The target is the HTH-type transcriptional repressor YcgE from Dermatophilus congolensis.

Target sequence: MKIGDLALRAGVTVKALRYYESLGLLSPGRSENGYRVYSERDFLVTCEIRHLASCGIPPSRVRPFIECLDSGNEYSDDCPEAARLYEETMVEIERVMGELTRRHATLGEHLRRREERRLAAESSSLGD

Starting antibody Fv, with heavy (HC) and light (LC) chains each numbered sequentially: VH: EVQLQQSGAELVRAGSSVKMSCKASGYTFTSFRMNWVKQRPGQGLEWIGYINAGTGYTKYNEKFKGKTTLTVDKSSSTAYMQLRSLTSEDSAVYFCARGLSEILISQWGYWGQGTTLTVSS VL: DIQMTQTTSSLSASLGDRVTISCRASQDIRGMLNWYQQKPDGTVKLLIYYAIVLQSGVPSRFSGSGSGTDYSLTISNLEQEDIATYFCQQGYGEPRTFGGGTKLEIK

The predicted pose of the binder on its target:
């Protein structure tokens, strides 16, 4: 299938496919006219890259998963390197959660201080 | 209620091995990591490593690789730490600790009571 | 490894005082800092995580602050039960590392 067909079928952009190819994750063949021709393997790999990216594992880190499949394993995460990458990605996700939690807590404190100022102003007005 | 109950104090000879336990209750044991921490007087706290109770995946502080083996028994909801080739440097209190939640893994909200290990010559 | 430094190893203060315990990281830890309390009997309790978030059940007289490399734990209106050693710990990188602890005593 040509690059546009692969992009449509896998639910990614042509730009994403060119990027995956630049990382060595896709290995298209060539037609008689020299056009890139993508295989069913390229489709399955693209789907795997998309899935891992949705979990926070960017295409630049996906090679061990693809190599695991190419070694004949049933699942891309059957190999030991996958567990390490999952565990590391969970730590990275927690860092993002920590940043968001700090932002939420800061705004909560701002709201509390704003309410305290409002109540103090009301008490002063009632003292008139 | 989440509880981590550690095994009792140990007195062991230098050169031998010891295996201590941390029994978990009040939560789904296999959904969490279990961390282990060493405390020597004057040296504070040192992270030893963790085990994923569901998968058996371990990660060790490089300082403790070769010294320490972490395991779990899913059926009894118990984590184990084995120390080998014991020296006086291994005399310490050892804690197990769990994260606040399945997602909050770096904030250890639940600690065992500690197991005191004394290594004699 | 990320080094955590608590330069003050012990403090003495009076009941009702406000005390501040400092913790410094050897690199930016982006607010991923926890504070633990260890009571004299050896029991350990999380007080504060993400540098500023108070753990459930911890009295509001405890507060945390800081960012980047510099962090503080503040205890206002000091009470007898606050006799403990306080440890900071970074949750940003592996290995997880702790400060040396600050022992708090009440006069």

Every structure and binding outcome here is a computed prediction, and none has been checked by experiment.

The first round puts glycine in place of LC Arg30 and serine in place of LC Gly93, and the variant shows a predicted gain in affinity. In CDR-L1, the arginine only grazes the target's Glu99 and Arg102, and the glycine keeps a faint contact with Arg102. In CDR-L3, position 93 just reaches target Arg95 either way. Elsewhere, LC Met32 now rests against target Glu94, and LC Tyr50 forms a hydrogen bond to it. Removing a positive charge near Arg102 may help, but neither mutation can be credited alone. Both are carried forward.

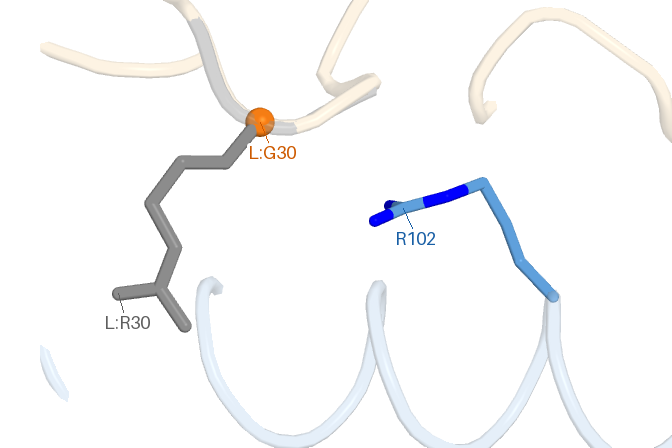
Glycine in place of LC Arg30 near target Arg102, with the old side chain in gray, the new residue in orange and the target in blue. In every panel, a dashed line is a polar contact in that particular model; the text counts only contacts that most of the models share.

With aspartate in place of LC Tyr50 and tyrosine in place of LC Ser93, the binder is expected to hold the target far more loosely than the running best. The Tyr50 ring in CDR-L2 lies across the target's Gly98, Thr101 and Arg102, and the residue also hydrogen-bonds to Glu94, whereas LC Ser93 hardly meets target Arg95. The variant cannot be placed reliably, so its contacts are unknown. A short, charged aspartate probably cannot cover the helix surface that Gly98 leaves open. Neither mutation is kept.

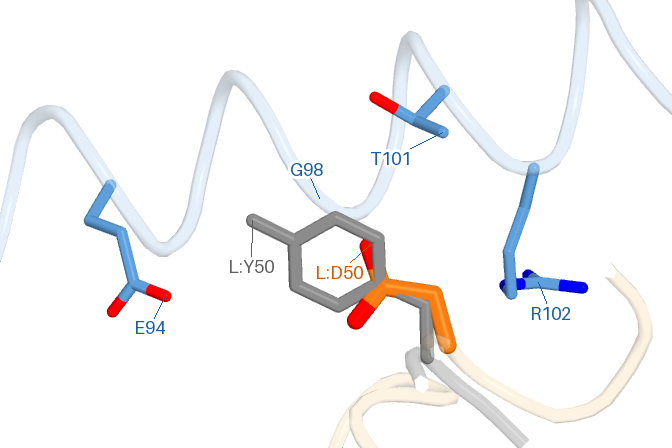
Aspartate in place of LC Tyr50, with target Glu94, Gly98, Thr101 and Arg102.

The next round evaluates tryptophan in place of LC Gly31. This binder is predicted to bind more weakly than the running best. The CDR-L1 glycine only brushes target Arg102, while the tryptophan presses against it. However, LC Ile52 loses its own contact with that arginine, and LC Tyr50 loses its hydrogen bond to target Glu94. The bulky ring seems to make its contact at its neighbours' expense, and the glycine stays.

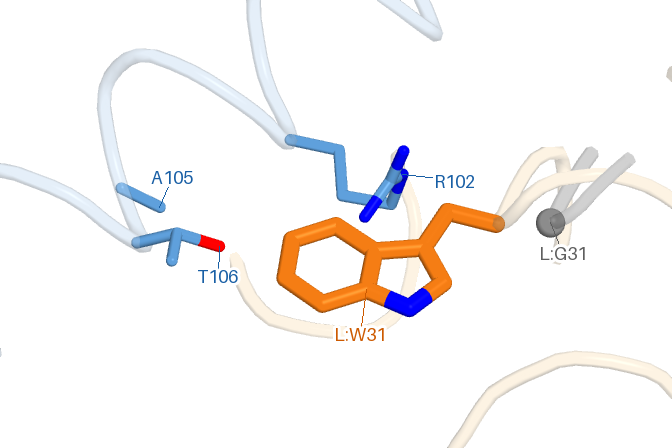
Tryptophan in place of LC Gly31, with target Arg102, Ala105 and Thr106.

What tyrosine in place of HC Ser106 does is sharply reduce predicted binding. This CDR-H3 serine hydrogen-bonds to target Glu94 through both its backbone and its side chain, and the variant has no dependable binding geometry. Tyrosine also has a hydroxyl, but carries it on a large ring, probably too far out to make the same bond. The serine is retained.

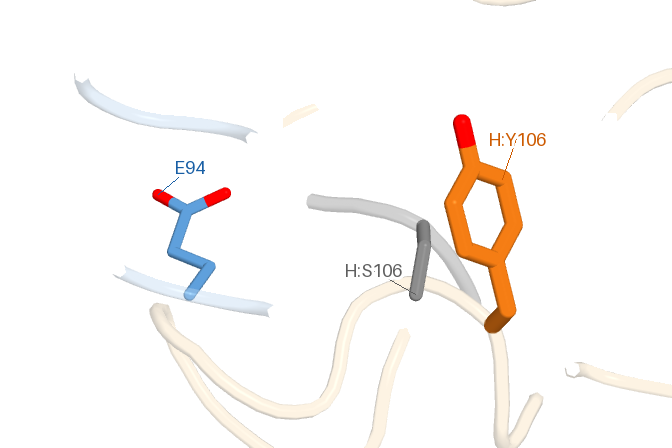
Tyrosine in place of HC Ser106, beside target Glu94.

According to the prediction, methionine in place of HC Ile105 makes the binder far worse at holding the target. The isoleucine, also in CDR-H3, nestles against the target's Met90 and Val91 while its backbone bonds to Glu94. No trustworthy complex emerges with methionine. Both residues are hydrophobic, which suggests that isoleucine's compact, branched shape matters here. The mutation is dropped.

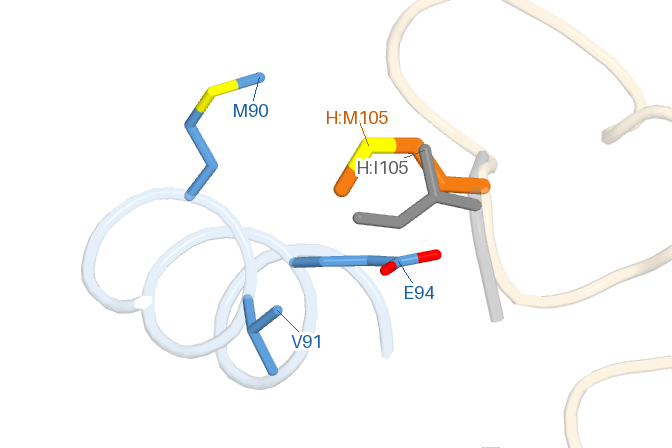
Methionine in place of HC Ile105, with target Met90, Val91 and Glu94.

Tyrosine in place of LC Ser93, now tried alone, gives a computed loss in affinity. Like the serine, it only skims target Arg95, so the extra bulk adds no firm contact, and the hydrogen bond from LC Tyr50 to target Glu94 disappears. The serine stays. This loss is smaller than in the second round, which suggests that aspartate at LC position 50 does harm of its own.

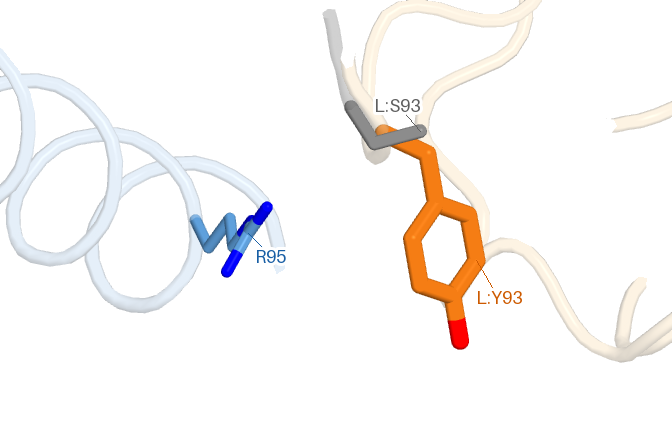
Tyrosine in place of LC Ser93, beside target Arg95.

Once methionine stands in place of HC Leu104, the binder is predicted to grip the target more tightly. Either side chain at this CDR-H3 position makes only glancing contact with the target's Glu94 and Met97. The gains appear in the other chain, where the LC Gly31 backbone bonds to target Arg102 and LC Tyr50 settles against Glu94. The effect may be indirect, with flexible methionine letting nearby loops seat better. This variant becomes the running best.

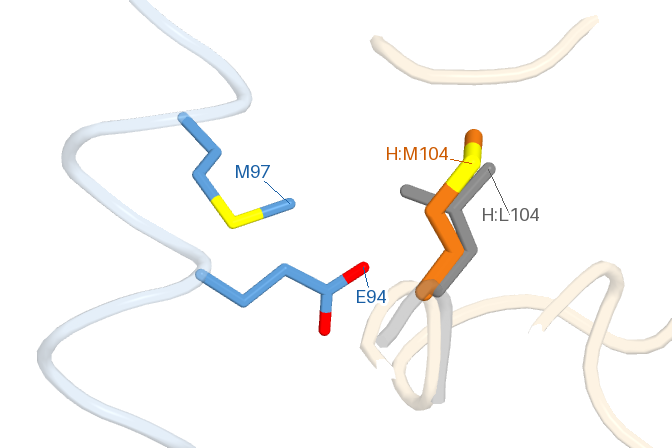
Methionine in place of HC Leu104, with target Glu94 and Met97.

The following round tests glycine in place of HC Tyr50 together with aspartate in place of LC Tyr50. Modelled binding is far weaker than for the running best. The HC tyrosine, in CDR-H2, leans on target Glu87 and hydrogen-bonds to it, while the LC tyrosine covers the target's Glu94, Gly98, Thr101 and Arg102. Without the two rings, the binder's position is uncertain. Losing support at both ends of the site is a likely cause, though the shares cannot be separated. Both tyrosines remain.

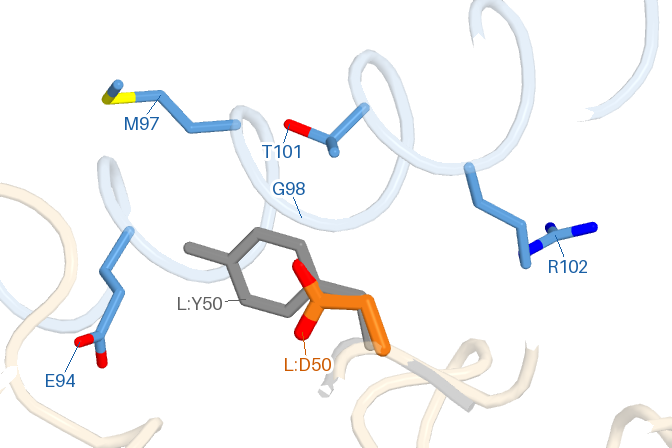
Aspartate in place of LC Tyr50, with target Glu94, Met97, Gly98, Thr101 and Arg102.

The effect of asparagine in place of HC Ser106 and proline in place of LC Gly30 is to cut predicted binding steeply. In the running best, the serine bonds to target Glu94 and the glycine backbone to target Arg102. The variant yields no reliable structure for comparison. Asparagine is polar but may be too large for the serine's spot, and proline restricts the backbone and lacks an amide hydrogen. Either could be responsible, and both are discarded.

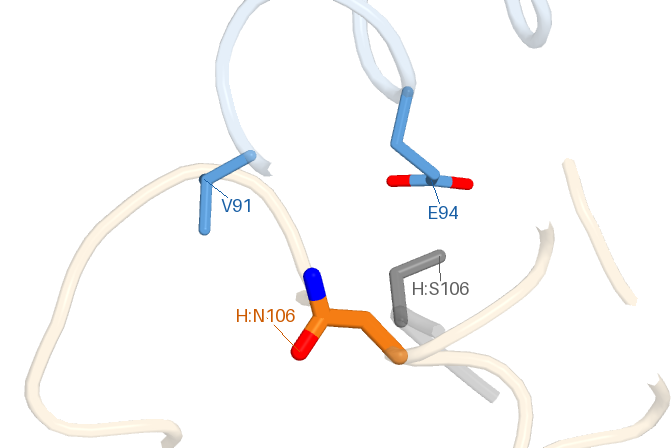
Asparagine in place of HC Ser106, with target Val91 and Glu94.

By the prediction, lysine in place of HC Ile103 and glycine in place of LC Tyr92 leave the binder much less able to hold the target. The lysine still lies against target Met97. The glycine keeps the backbone hydrogen bond to target Arg95 but loses the tyrosine's close fit against it. HC Gln107 gains a bond to target Glu94, yet LC Tyr50 lets go of that glutamate and HC Ile105 loses its fit against target Met90. Poorer packing plausibly outweighs the new bond, and the pair is not kept.

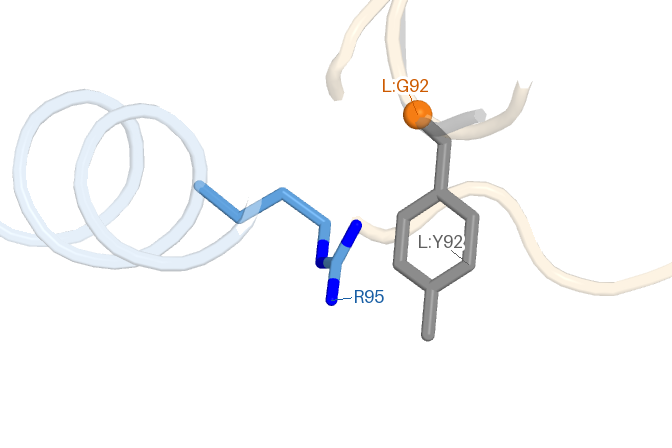
Glycine in place of LC Tyr92, beside target Arg95.

A variant with phenylalanine in place of HC Met104 and glutamine in place of LC Gly30 shows a large predicted loss in affinity. Phenylalanine makes firmer contact with target Met97, but glutamine lacks the glycine's backbone bond to target Arg102. Again HC Gln107 gains a bond to target Glu94 while LC Tyr50 loses its hold there, and HC Arg33 also loses its bond to the backbone of target Glu87. One or both larger residues may shift the loops. The running best is unchanged.

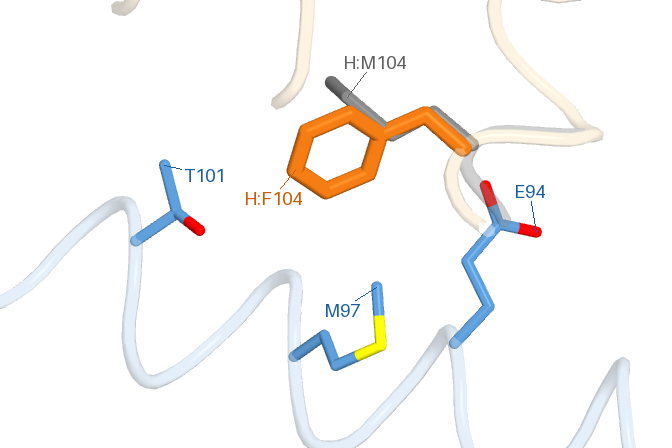
Phenylalanine in place of HC Met104, with target Glu94, Met97 and Thr101.

With histidine in place of HC Ser106, the binder is expected to bind far more loosely. The serine's bonds to target Glu94 give way to a complex too uncertain to interpret. Tyrosine, asparagine and histidine can all form hydrogen bonds, so the likely requirement is serine's small size and short reach. Serine is kept again.

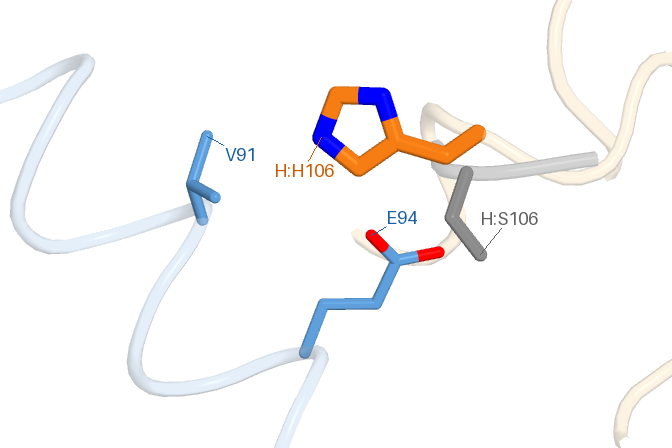
Histidine in place of HC Ser106, with target Val91 and Glu94.

Another round evaluates tyrosine in place of HC Arg33 and arginine in place of HC Ile105. This binder is computed to bind more weakly than the running best. In CDR-H1, the tyrosine touches and hydrogen-bonds to target Glu87 but cannot keep the salt bridge. The new arginine forms salt bridges with the target's Glu87 and Glu94, giving up isoleucine's contacts with Met90 and Val91 and its backbone bond to Glu94. LC Tyr50 gains a backbone bond to target Arg102, but HC Tyr50 and Asn52 lose contacts with Glu87, as does HC Tyr57 with target Arg84. The new charge pairs apparently do not repay these losses, and both mutations are dropped.

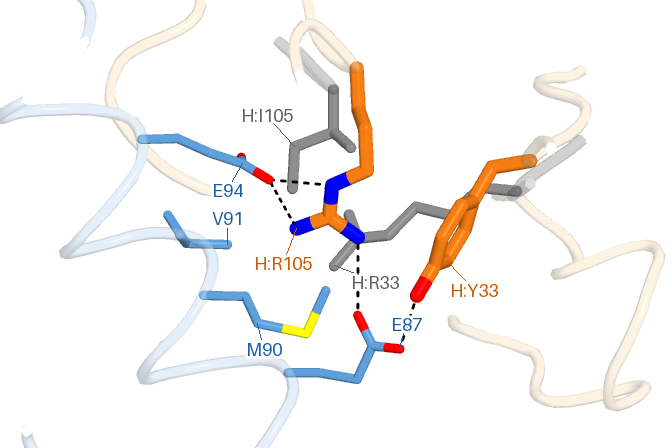
Arginine in place of HC Ile105 and tyrosine in place of HC Arg33, with target Glu87, Met90, Val91 and Glu94.

What histidine in place of HC Phe32 and phenylalanine in place of HC Trp108 do together is boost predicted binding. These positions, in CDR-H1 and CDR-H3, make no lasting contact with the target before or after, so the contacts do not explain the gain. Both mutations are carried forward.

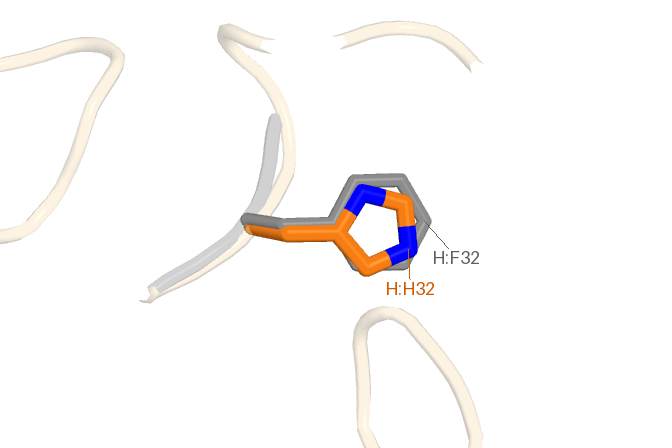
Histidine in place of HC Phe32, with no target residue near enough to be drawn.

That variant is the best design overall: VH: EVQLQQSGAELVRAGSSVKMSCKASGYTFTSHRMNWVKQRPGQGLEWIGYINAGTGYTKYNEKFKGKTTLTVDKSSSTAYMQLRSLTSEDSAVYFCARGLSEIMISQFGYWGQGTTLTVSS VL: DIQMTQTTSSLSASLGDRVTISCRASQDIGGMLNWYQQKPDGTVKLLIYYAIVLQSGVPSRFSGSGSGTDYSLTISNLEQEDIATYFCQQGYSEPRTFGGGTKLEIK

It carries LC Gly30 and Ser93 together with HC His32, Met104 and Phe108. It is predicted to bind far better than the starting design, with moderate confidence in the modelled interface.

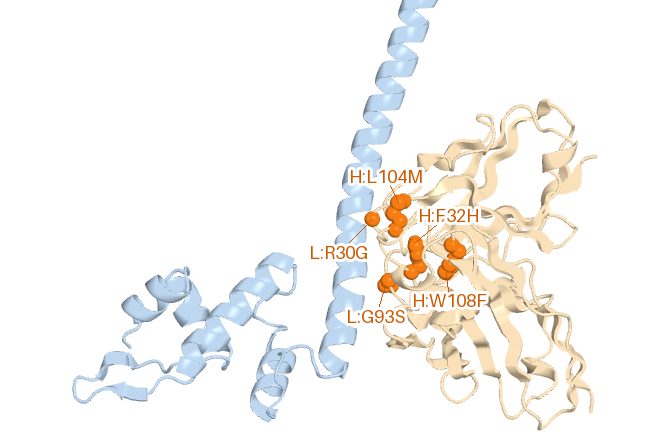
The whole final complex, with the target in pale blue, the binder in pale orange and side chains that differ from the start as orange spheres.

The predictions favor a binder that follows the target's helical surface from Ala83 to Arg102 and supplies partners for Glu87 and Glu94. Target Glu87 is served by a positive charge at HC Arg33 and hydrogen bonds from HC Tyr50 and Asn52, with the HC Tyr57 ring alongside. Target Glu94 suits the small hydroxyl side chain of HC Ser106 and the backbone of HC positions 105 and 106. Branched hydrophobic residues at HC Ile103 and Ile105 meet the target's Met97 and Met90. Aromatic rings are favored at LC Tyr50, over target Gly98 and its neighbours, and at LC Tyr92, against target Arg95. LC Met32 also lies against Arg95, while LC Ile52 and the LC Gly66 backbone hold target Arg102.

The predictions disfavor enlarging HC Ser106, replacing HC Ile105 with a longer side chain, adding large rings at LC positions 31 or 93, and combinations that strip out the interface tyrosines. The predicted gains come from mutations at the edge of the interface or away from it, which leave these central residues in place.